Editing a minibinder against Nodulation protein L

The target is Nodulation protein L from Pelagibaculum spongiae.

Target sequence: MHSAVKKMLSGKNYNCLDEQLSQLRLQCQKKMQLFNLVDITDSAMVKQNMRELVPNMAKNALINQPFYCSYGIHLLIGEESFINFNCTILDNAWVTIGSRCMLGPNVQIYTAAHDLDSELRAQGIEKALPVTIEDDVWIGGGAIILPGVKIGKRSVIGAGAVITKDIPADSRAVGNPAQVILQK

Starting binder sequence: MSEDKRSLLDNFEENADAYFDEEDREEFRRFIEELSEILDSPEGEKYSLSDVMNILVASFSSL

The predicted pose of the binder on its target:
Amino acid sequence: MHSAVKKMLSGKNYNCLDEQLSQLRLQCQKKMQLFNLVDITDSAMVKQNMRELVPNMAKNALINQPFYCSYGIHLLIGEESFINFNCTILDNAWVTIGSRCMLGPNVQIYTAAHDLDSELRAQGIEKALPVTIEDDVWIGGGAIILPGVKIGKRSVIGAGAVITKDIPADSRAVGNPAQVILQK
Amino acid sequence: MSEDKRSLLDNFEENADAYFDEEDREEFRRFIEELSEILDSPEGEKYSLSDVMNILVASFSSL
């Protein structure tokens, strides 16, 4: 018997109403509240609460409050990466942010989608597809990254872009749906 | 291996019960042990933290 967590992380259909998943999300909500409400002048506690919310982040990576995520434990952040204000990362599947990445404010990364069939959606059926942000990527503020997208290294995503497909390395992409406007 | 790499492996190993059912947990733990040995060797110096992250995430596709 496969756990709902294994189904969710492997891209299979899972039920978001599963009790184990609900408890993991509740644990994340508690840690998220602590991180977002901590006294900003207490830098040690800010760092501690940040690492408790996102345990798989490099020591020299930073997240500005407020920050929102669904699980926190499926988010990996490489060295020197920076996530600016008011970002949301739904890490129902793996979200990997490489090293030296910069995410502008109000960036949204979605891995989960409810089923398109309304009856299955009402029952809580979802799929989650991983998102990969490779090293040295800059994502402009307000961009939205859809499930299953891989953004290749050193690419630049324009502010407000909606990324619906993979972006090659060394590219600049803008718009909704985003189009590559410069490559190499 | 660097402290960030070790912490990442430790976190994944500690959370194996949350990620895998009983039959897959032992295989995953063996994989982590093998990866740790490689990362502690001179050969392991070529792997960046991002490489290790990608390796760990990919392991969920094979199990």

All structures and binding outcomes here are computed by a model, not measured.

Q: Round 1 makes the edit N11→F in the binder's helix 1. What happens?

A: Predicted affinity decreases sharply, and the starting design remains the baseline. N11 hydrogen-bonds to target N56 and the backbone of target P55. A phenyl ring can make neither bond, which may be why the variant has no reliably modelled binding position.

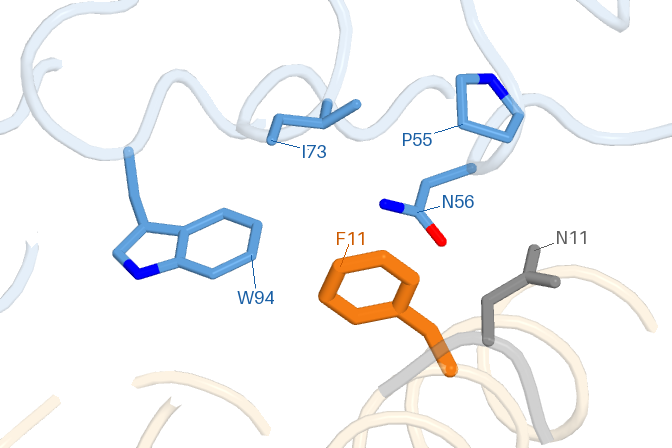
N11→F beside target P55, N56, I73 and W94, with the old side chain gray, the new one orange and target residues blue. Here and below, any dashes link polar atoms that lie close in one sampled model; the text goes by what most predictions agree on, which may be fewer bonds.

Q: Round 2 tries N54→H in helix 4. How does it fare?

A: Predicted binding is improved, and H54 joins the baseline. Asparagine only grazes target T96 and T132, whereas histidine rests against T96. Its larger, flat ring probably reaches this strand more easily.

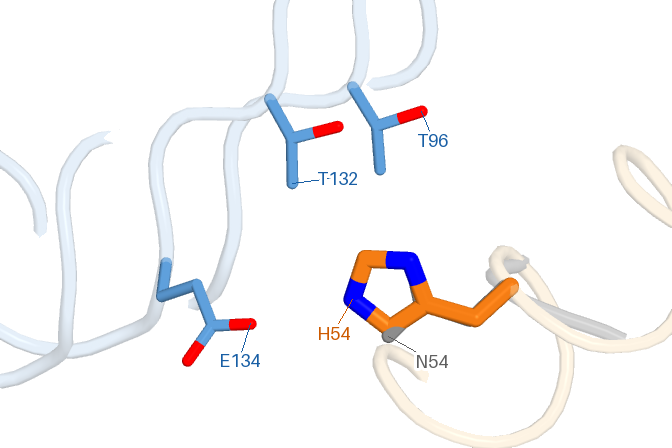
N54→H with target T96, T132 and E134.

Q: What does V57→I, also in helix 4, do in round 3?

A: It is predicted to weaken binding, so V57 stays. Both side chains lie against target L76 and W94, and binder D24 even gains a salt bridge to target K6. The contacts do not explain the loss, though the extra carbon may fit awkwardly.

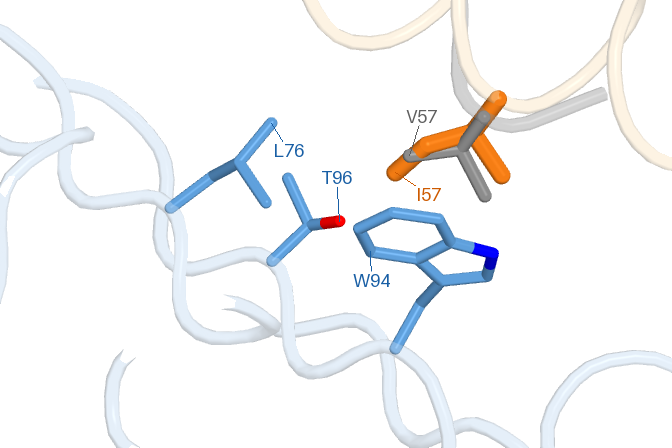
V57→I with target L76, W94 and T96.

Q: Round 4 pairs F12→Y in helix 1 with F60→E in helix 4. What follows?

A: Predicted binding is greatly reduced, and neither edit is kept. In the baseline, F12 sits on target L76 and W94, and F60 on target L9 and W94; the variant cannot be placed with confidence. A hydroxyl or a charge could be costly on this nonpolar surface, but their effects cannot be separated here.

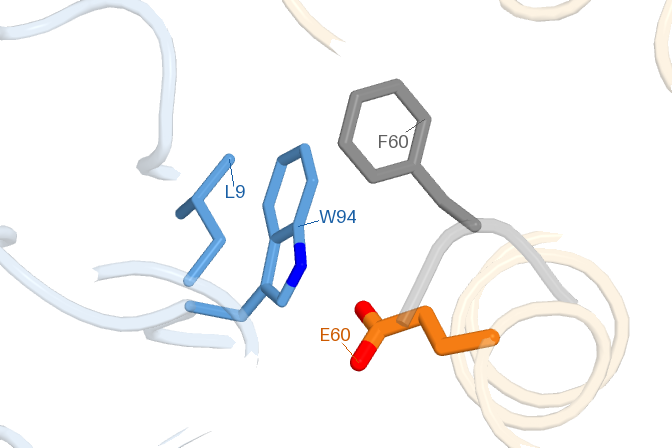
F60→E, with the variant overlaid on the earlier design's pose, near target L9 and W94.

Q: In round 5, what comes of S50→H in helix 4?

A: The edit is expected to reduce affinity severely and is dropped. Serine's small hydroxyl hydrogen-bonds to target D135 and the backbone of target S99. No dependable complex emerges with histidine, whose ring is perhaps too bulky to reproduce that geometry.

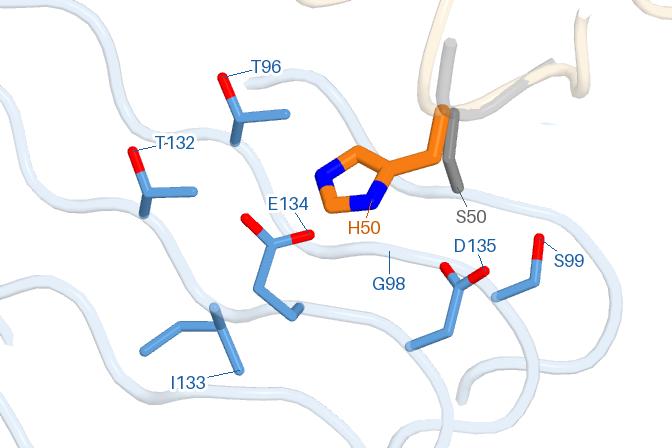
S50→H among target T96, G98, S99, E134 and D135.

Q: Round 6 combines Y19→F in helix 1 and S61→D in helix 4. What is the result?

A: Predicted affinity decreases, and the baseline stands. Either ring at position 19 touches target V5, while its backbone bonds to target S3. Position 61 stays at the fringe, brushing target L9 and W94 before and after. Such similar contacts leave the cause unclear.

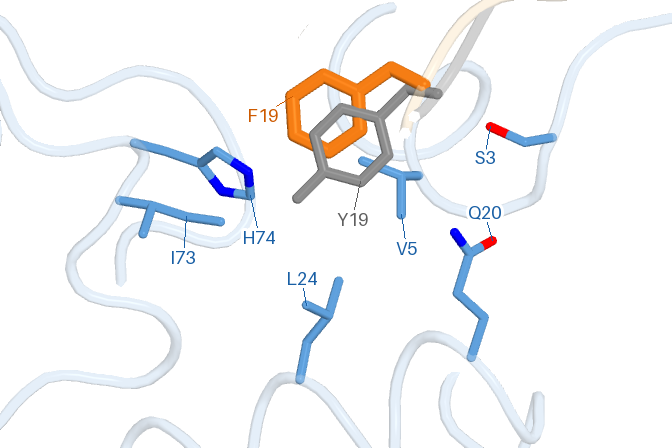
Y19→F with target S3, V5, L24, I73 and H74.

Q: How does round 7's F12→A in helix 1 turn out?

A: It is predicted to weaken binding greatly, so F12 is retained. Alanine removes the ring that covers target L76 and W94, and the binder's placement becomes uncertain. A methyl group is probably too small to bury this hydrophobic patch.

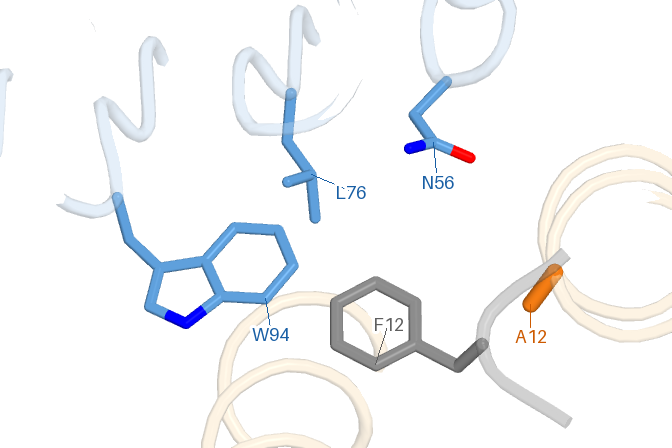
F12→A with target N56, L76 and W94.

Q: Round 8 brings D24→F in helix 2. What is its effect?

A: Predicted binding is essentially unchanged, and the edit is not adopted. D24 only skims target H2 in this baseline, and F24 finds no lasting partner, so the added ring seems to have nothing to cover. The backbone of binder L63 loses its bond to target K6 at little apparent cost.

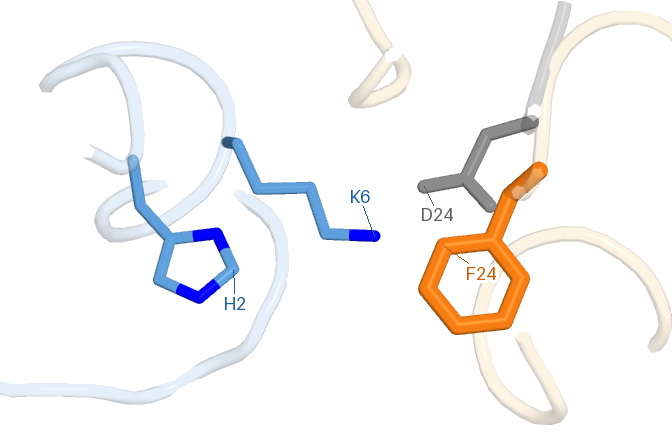
D24→F with target H2 and K6.

Q: What about F12→V, in helix 1, for round 9?

A: Predicted affinity decreases steeply, and F12 stays. Valine loses the packing on target L76 and W94 and hardly reaches target N56. Other contacts shift too: binder Y19 picks up target I73, but binder N11 loses its bond to target N56, and binder F60 leaves target L9. Hydrophobicity without the ring's reach appears insufficient.

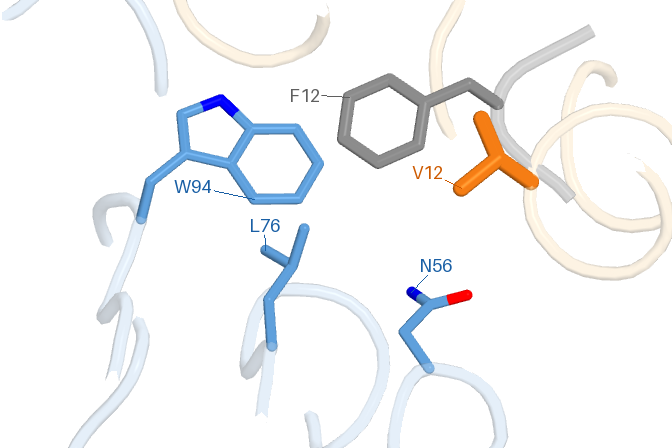
F12→V with target N56, L76 and W94.

Q: Round 10 tests V57→L in helix 4. How does it compare?

A: Predicted binding is reduced, leaving the baseline as it is. Leucine holds on to target W94 but loses target L76, and binder N11 no longer bonds to target N56. As with isoleucine, a larger side chain seems to suit this spot less well than compact valine.

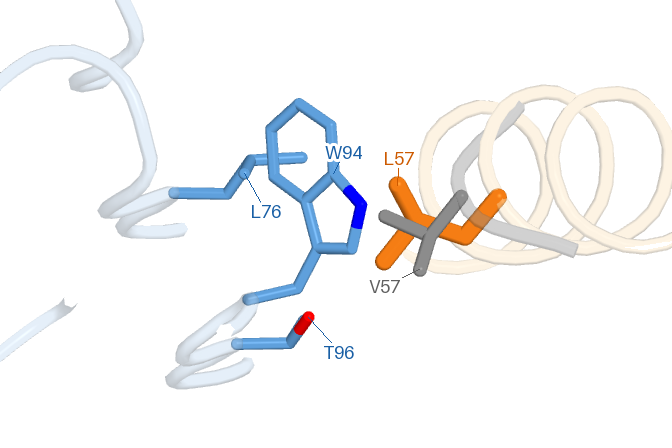
V57→L with target L76, W94 and T96.

Q: What does Y19→W in helix 1 bring in round 11?

A: Predicted affinity stays about level, so Y19 remains. Tryptophan trades tyrosine's contacts with target S3 and V5 for packing on target I73, H74 and W94, plus hydrogen bonds to H74 and the backbone of target H2. Losses elsewhere, including binder N11's bond to target N56, may offset these gains.

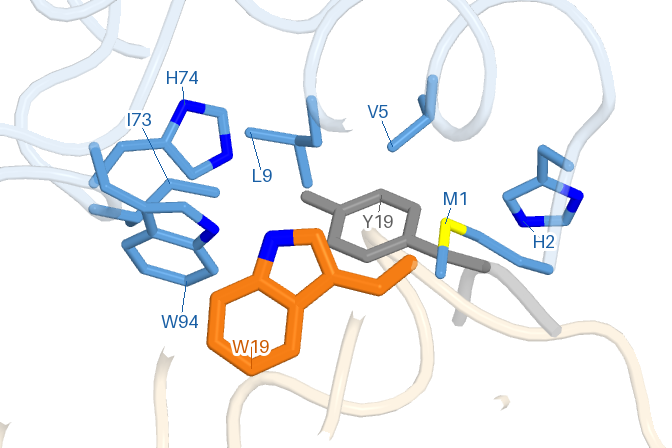
Y19→W with target H2, V5, I73, H74 and W94.

Q: Round 12 makes S50→T in helix 4. What happens?

A: This edit is expected to enhance affinity, and it enters the baseline. Like serine, threonine hydrogen-bonds to target S99 and D135. Binder Y19 also gains a bond to target H74, and binder D24 a salt bridge to target K6. Unlike histidine, threonine keeps the hydroxyl and adds little bulk, which may steady these loop contacts.

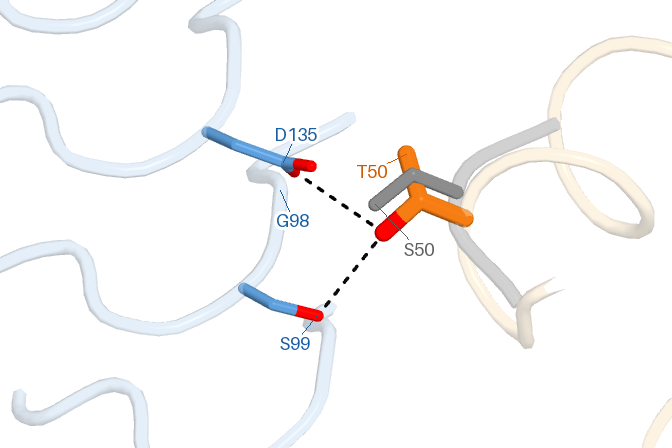
S50→T with target G98, S99 and D135.

Q: With T50 in place, how does V57→I fare in round 13?

A: Again predicted affinity decreases, and valine is kept. Isoleucine still meets target L76 and W94, so the contacts show no cause. The repeat does support the idea that room here is limited.

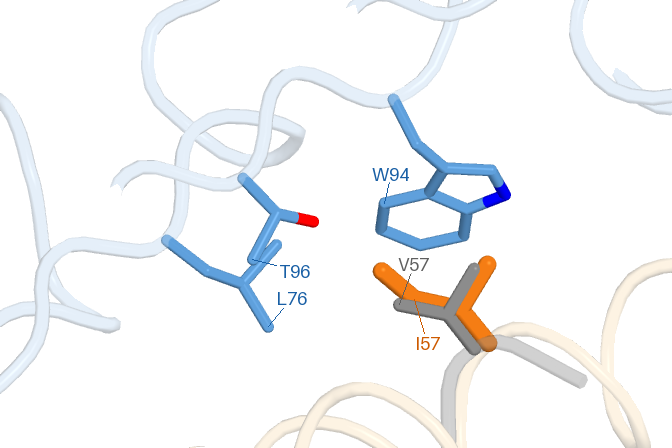
V57→I beside target L76, W94 and T96.

Q: Round 14 introduces L49→K in helix 4. What follows?

A: Predicted binding is reduced by a wide margin, and L49 stays. Leucine leans on target A58, while the lysine variant has no convincing bound arrangement. Although acidic target E79 is nearby, partly burying a charge may cost more than it returns.

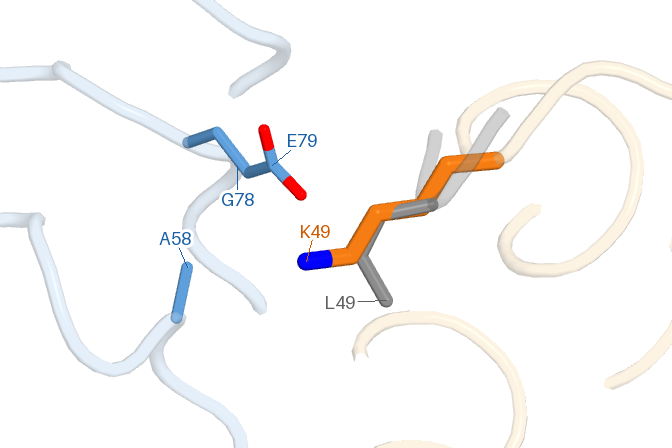
L49→K with target A58, G78 and E79.

Q: What do D4→L and L8→F, both in helix 1, do in round 15?

A: Together they are predicted to weaken binding substantially, and both are discarded. L4 removes the like-charge pairing with target E79 but gives up aspartate's bond to the backbone of target K59. F8 keeps leucine's contact with target N56 and adds target M57. Farther off, binder T50 loses its bond to target S99. Lost polar anchoring or added bulk could be responsible.

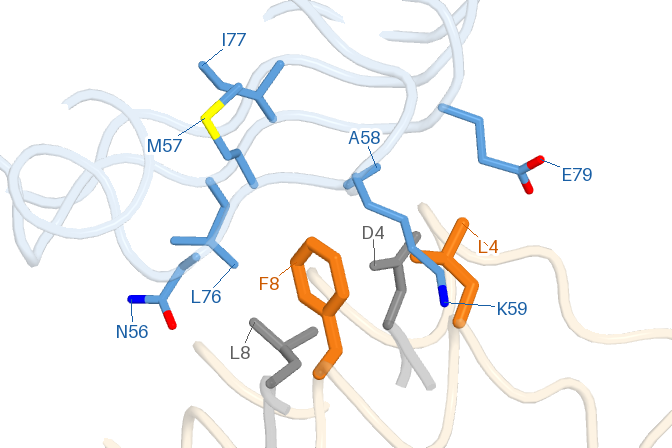
D4→L and L8→F with target N56, M57, A58, K59 and E79.

Q: Round 16 couples N15→L in helix 1 with F20→L in the following loop. What is the result?

A: Predicted affinity increases, and both edits pass into the baseline. N15 scarcely meets target I73 and W94, but L15 settles against W94; position 20 touches target K6 either way. Binder H54 gains a bond to target E134, and binder Y19 and T50 add packing on target H74 and D135, respectively. Better nonpolar cover for the tryptophan is a plausible reason, though neither edit is tested alone.

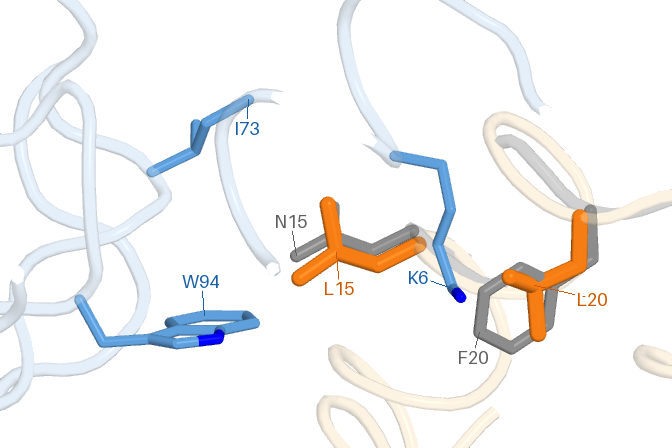
N15→L and F20→L with target K6, I73 and W94.

Q: On this baseline, what does Y19→W do in round 17?

A: It is expected to reduce affinity sharply, so tyrosine stays. Y19 now nestles among target V5, L9, L24 and H74 and hydrogen-bonds to H74. Tryptophan loses target L9 and H74, engaging target S3 and Q20 instead. An edit that is neutral in round 11 is costly here, perhaps because tyrosine now has a better fit to lose.

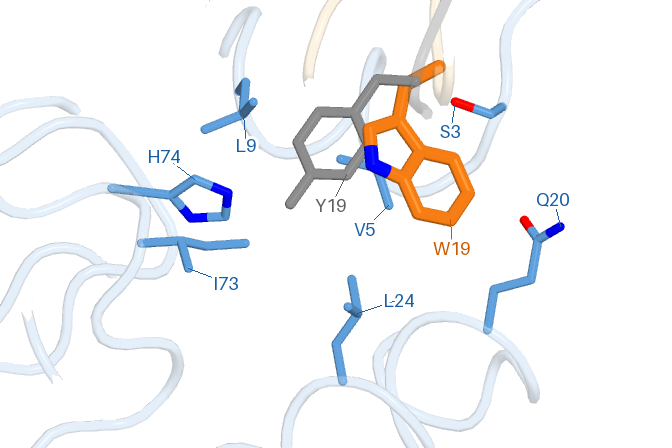
Y19→W with target S3, V5, L9, Q20, L24 and H74.

Q: Round 18 tries S61→D alone in helix 4. How does it fare?

A: Predicted binding is about the same, and S61 is retained. Either residue hydrogen-bonds to target W94, while target K6 gains contact with binder F60 and loses its bond to binder L63. This hints that Y19→F drives the loss in round 6, although the baseline differs.

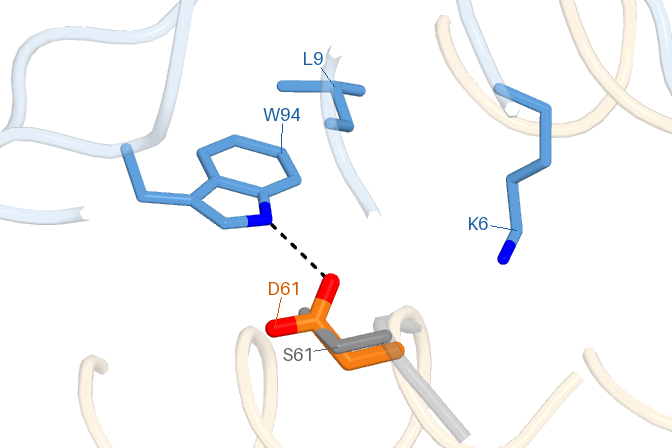
S61→D with target K6, L9 and W94.

The best design overall is the round 16 baseline, carrying N15→L, F20→L, S50→T and N54→H. Its predicted binding is far better than the start's, and its interface is modelled with confidence.

Final binder sequence: MSEDKRSLLDNFEELADAYLDEEDREEFRRFIEELSEILDSPEGEKYSLTDVMHILVASFSSL

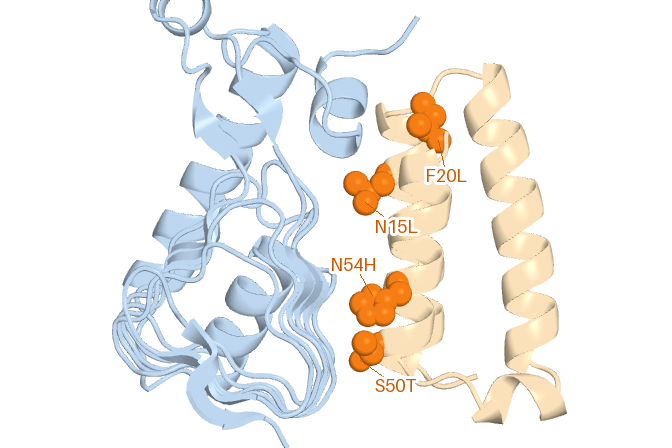
The final complex, with the target pale blue, the binder pale orange and side chains that differ from the start as orange spheres.

The predictions favor a binder whose helices 1 and 4 cover target L76 and W94 with well-sized nonpolar side chains: phenylalanine at 12 and compact valine at 57, alongside binder L8, L15, M53 and F60. Around that core they favor asparagine at 11 for target P55 and N56, tyrosine at 19 for target H74, threonine at 50 for target D135, and histidine at 54 for target T96 and E134. Leucine at 49 is worth keeping, as are binder D4 and L20, though these last two are judged only in paired edits.

The predictions argue against shrinking binder F12, enlarging V57, placing a ring at 11 or 50, putting lysine at 49, or making 12 and 60 more polar together. Extra aromatic bulk at 19 or 24 brings no predicted gain, and at 19 it can be very costly.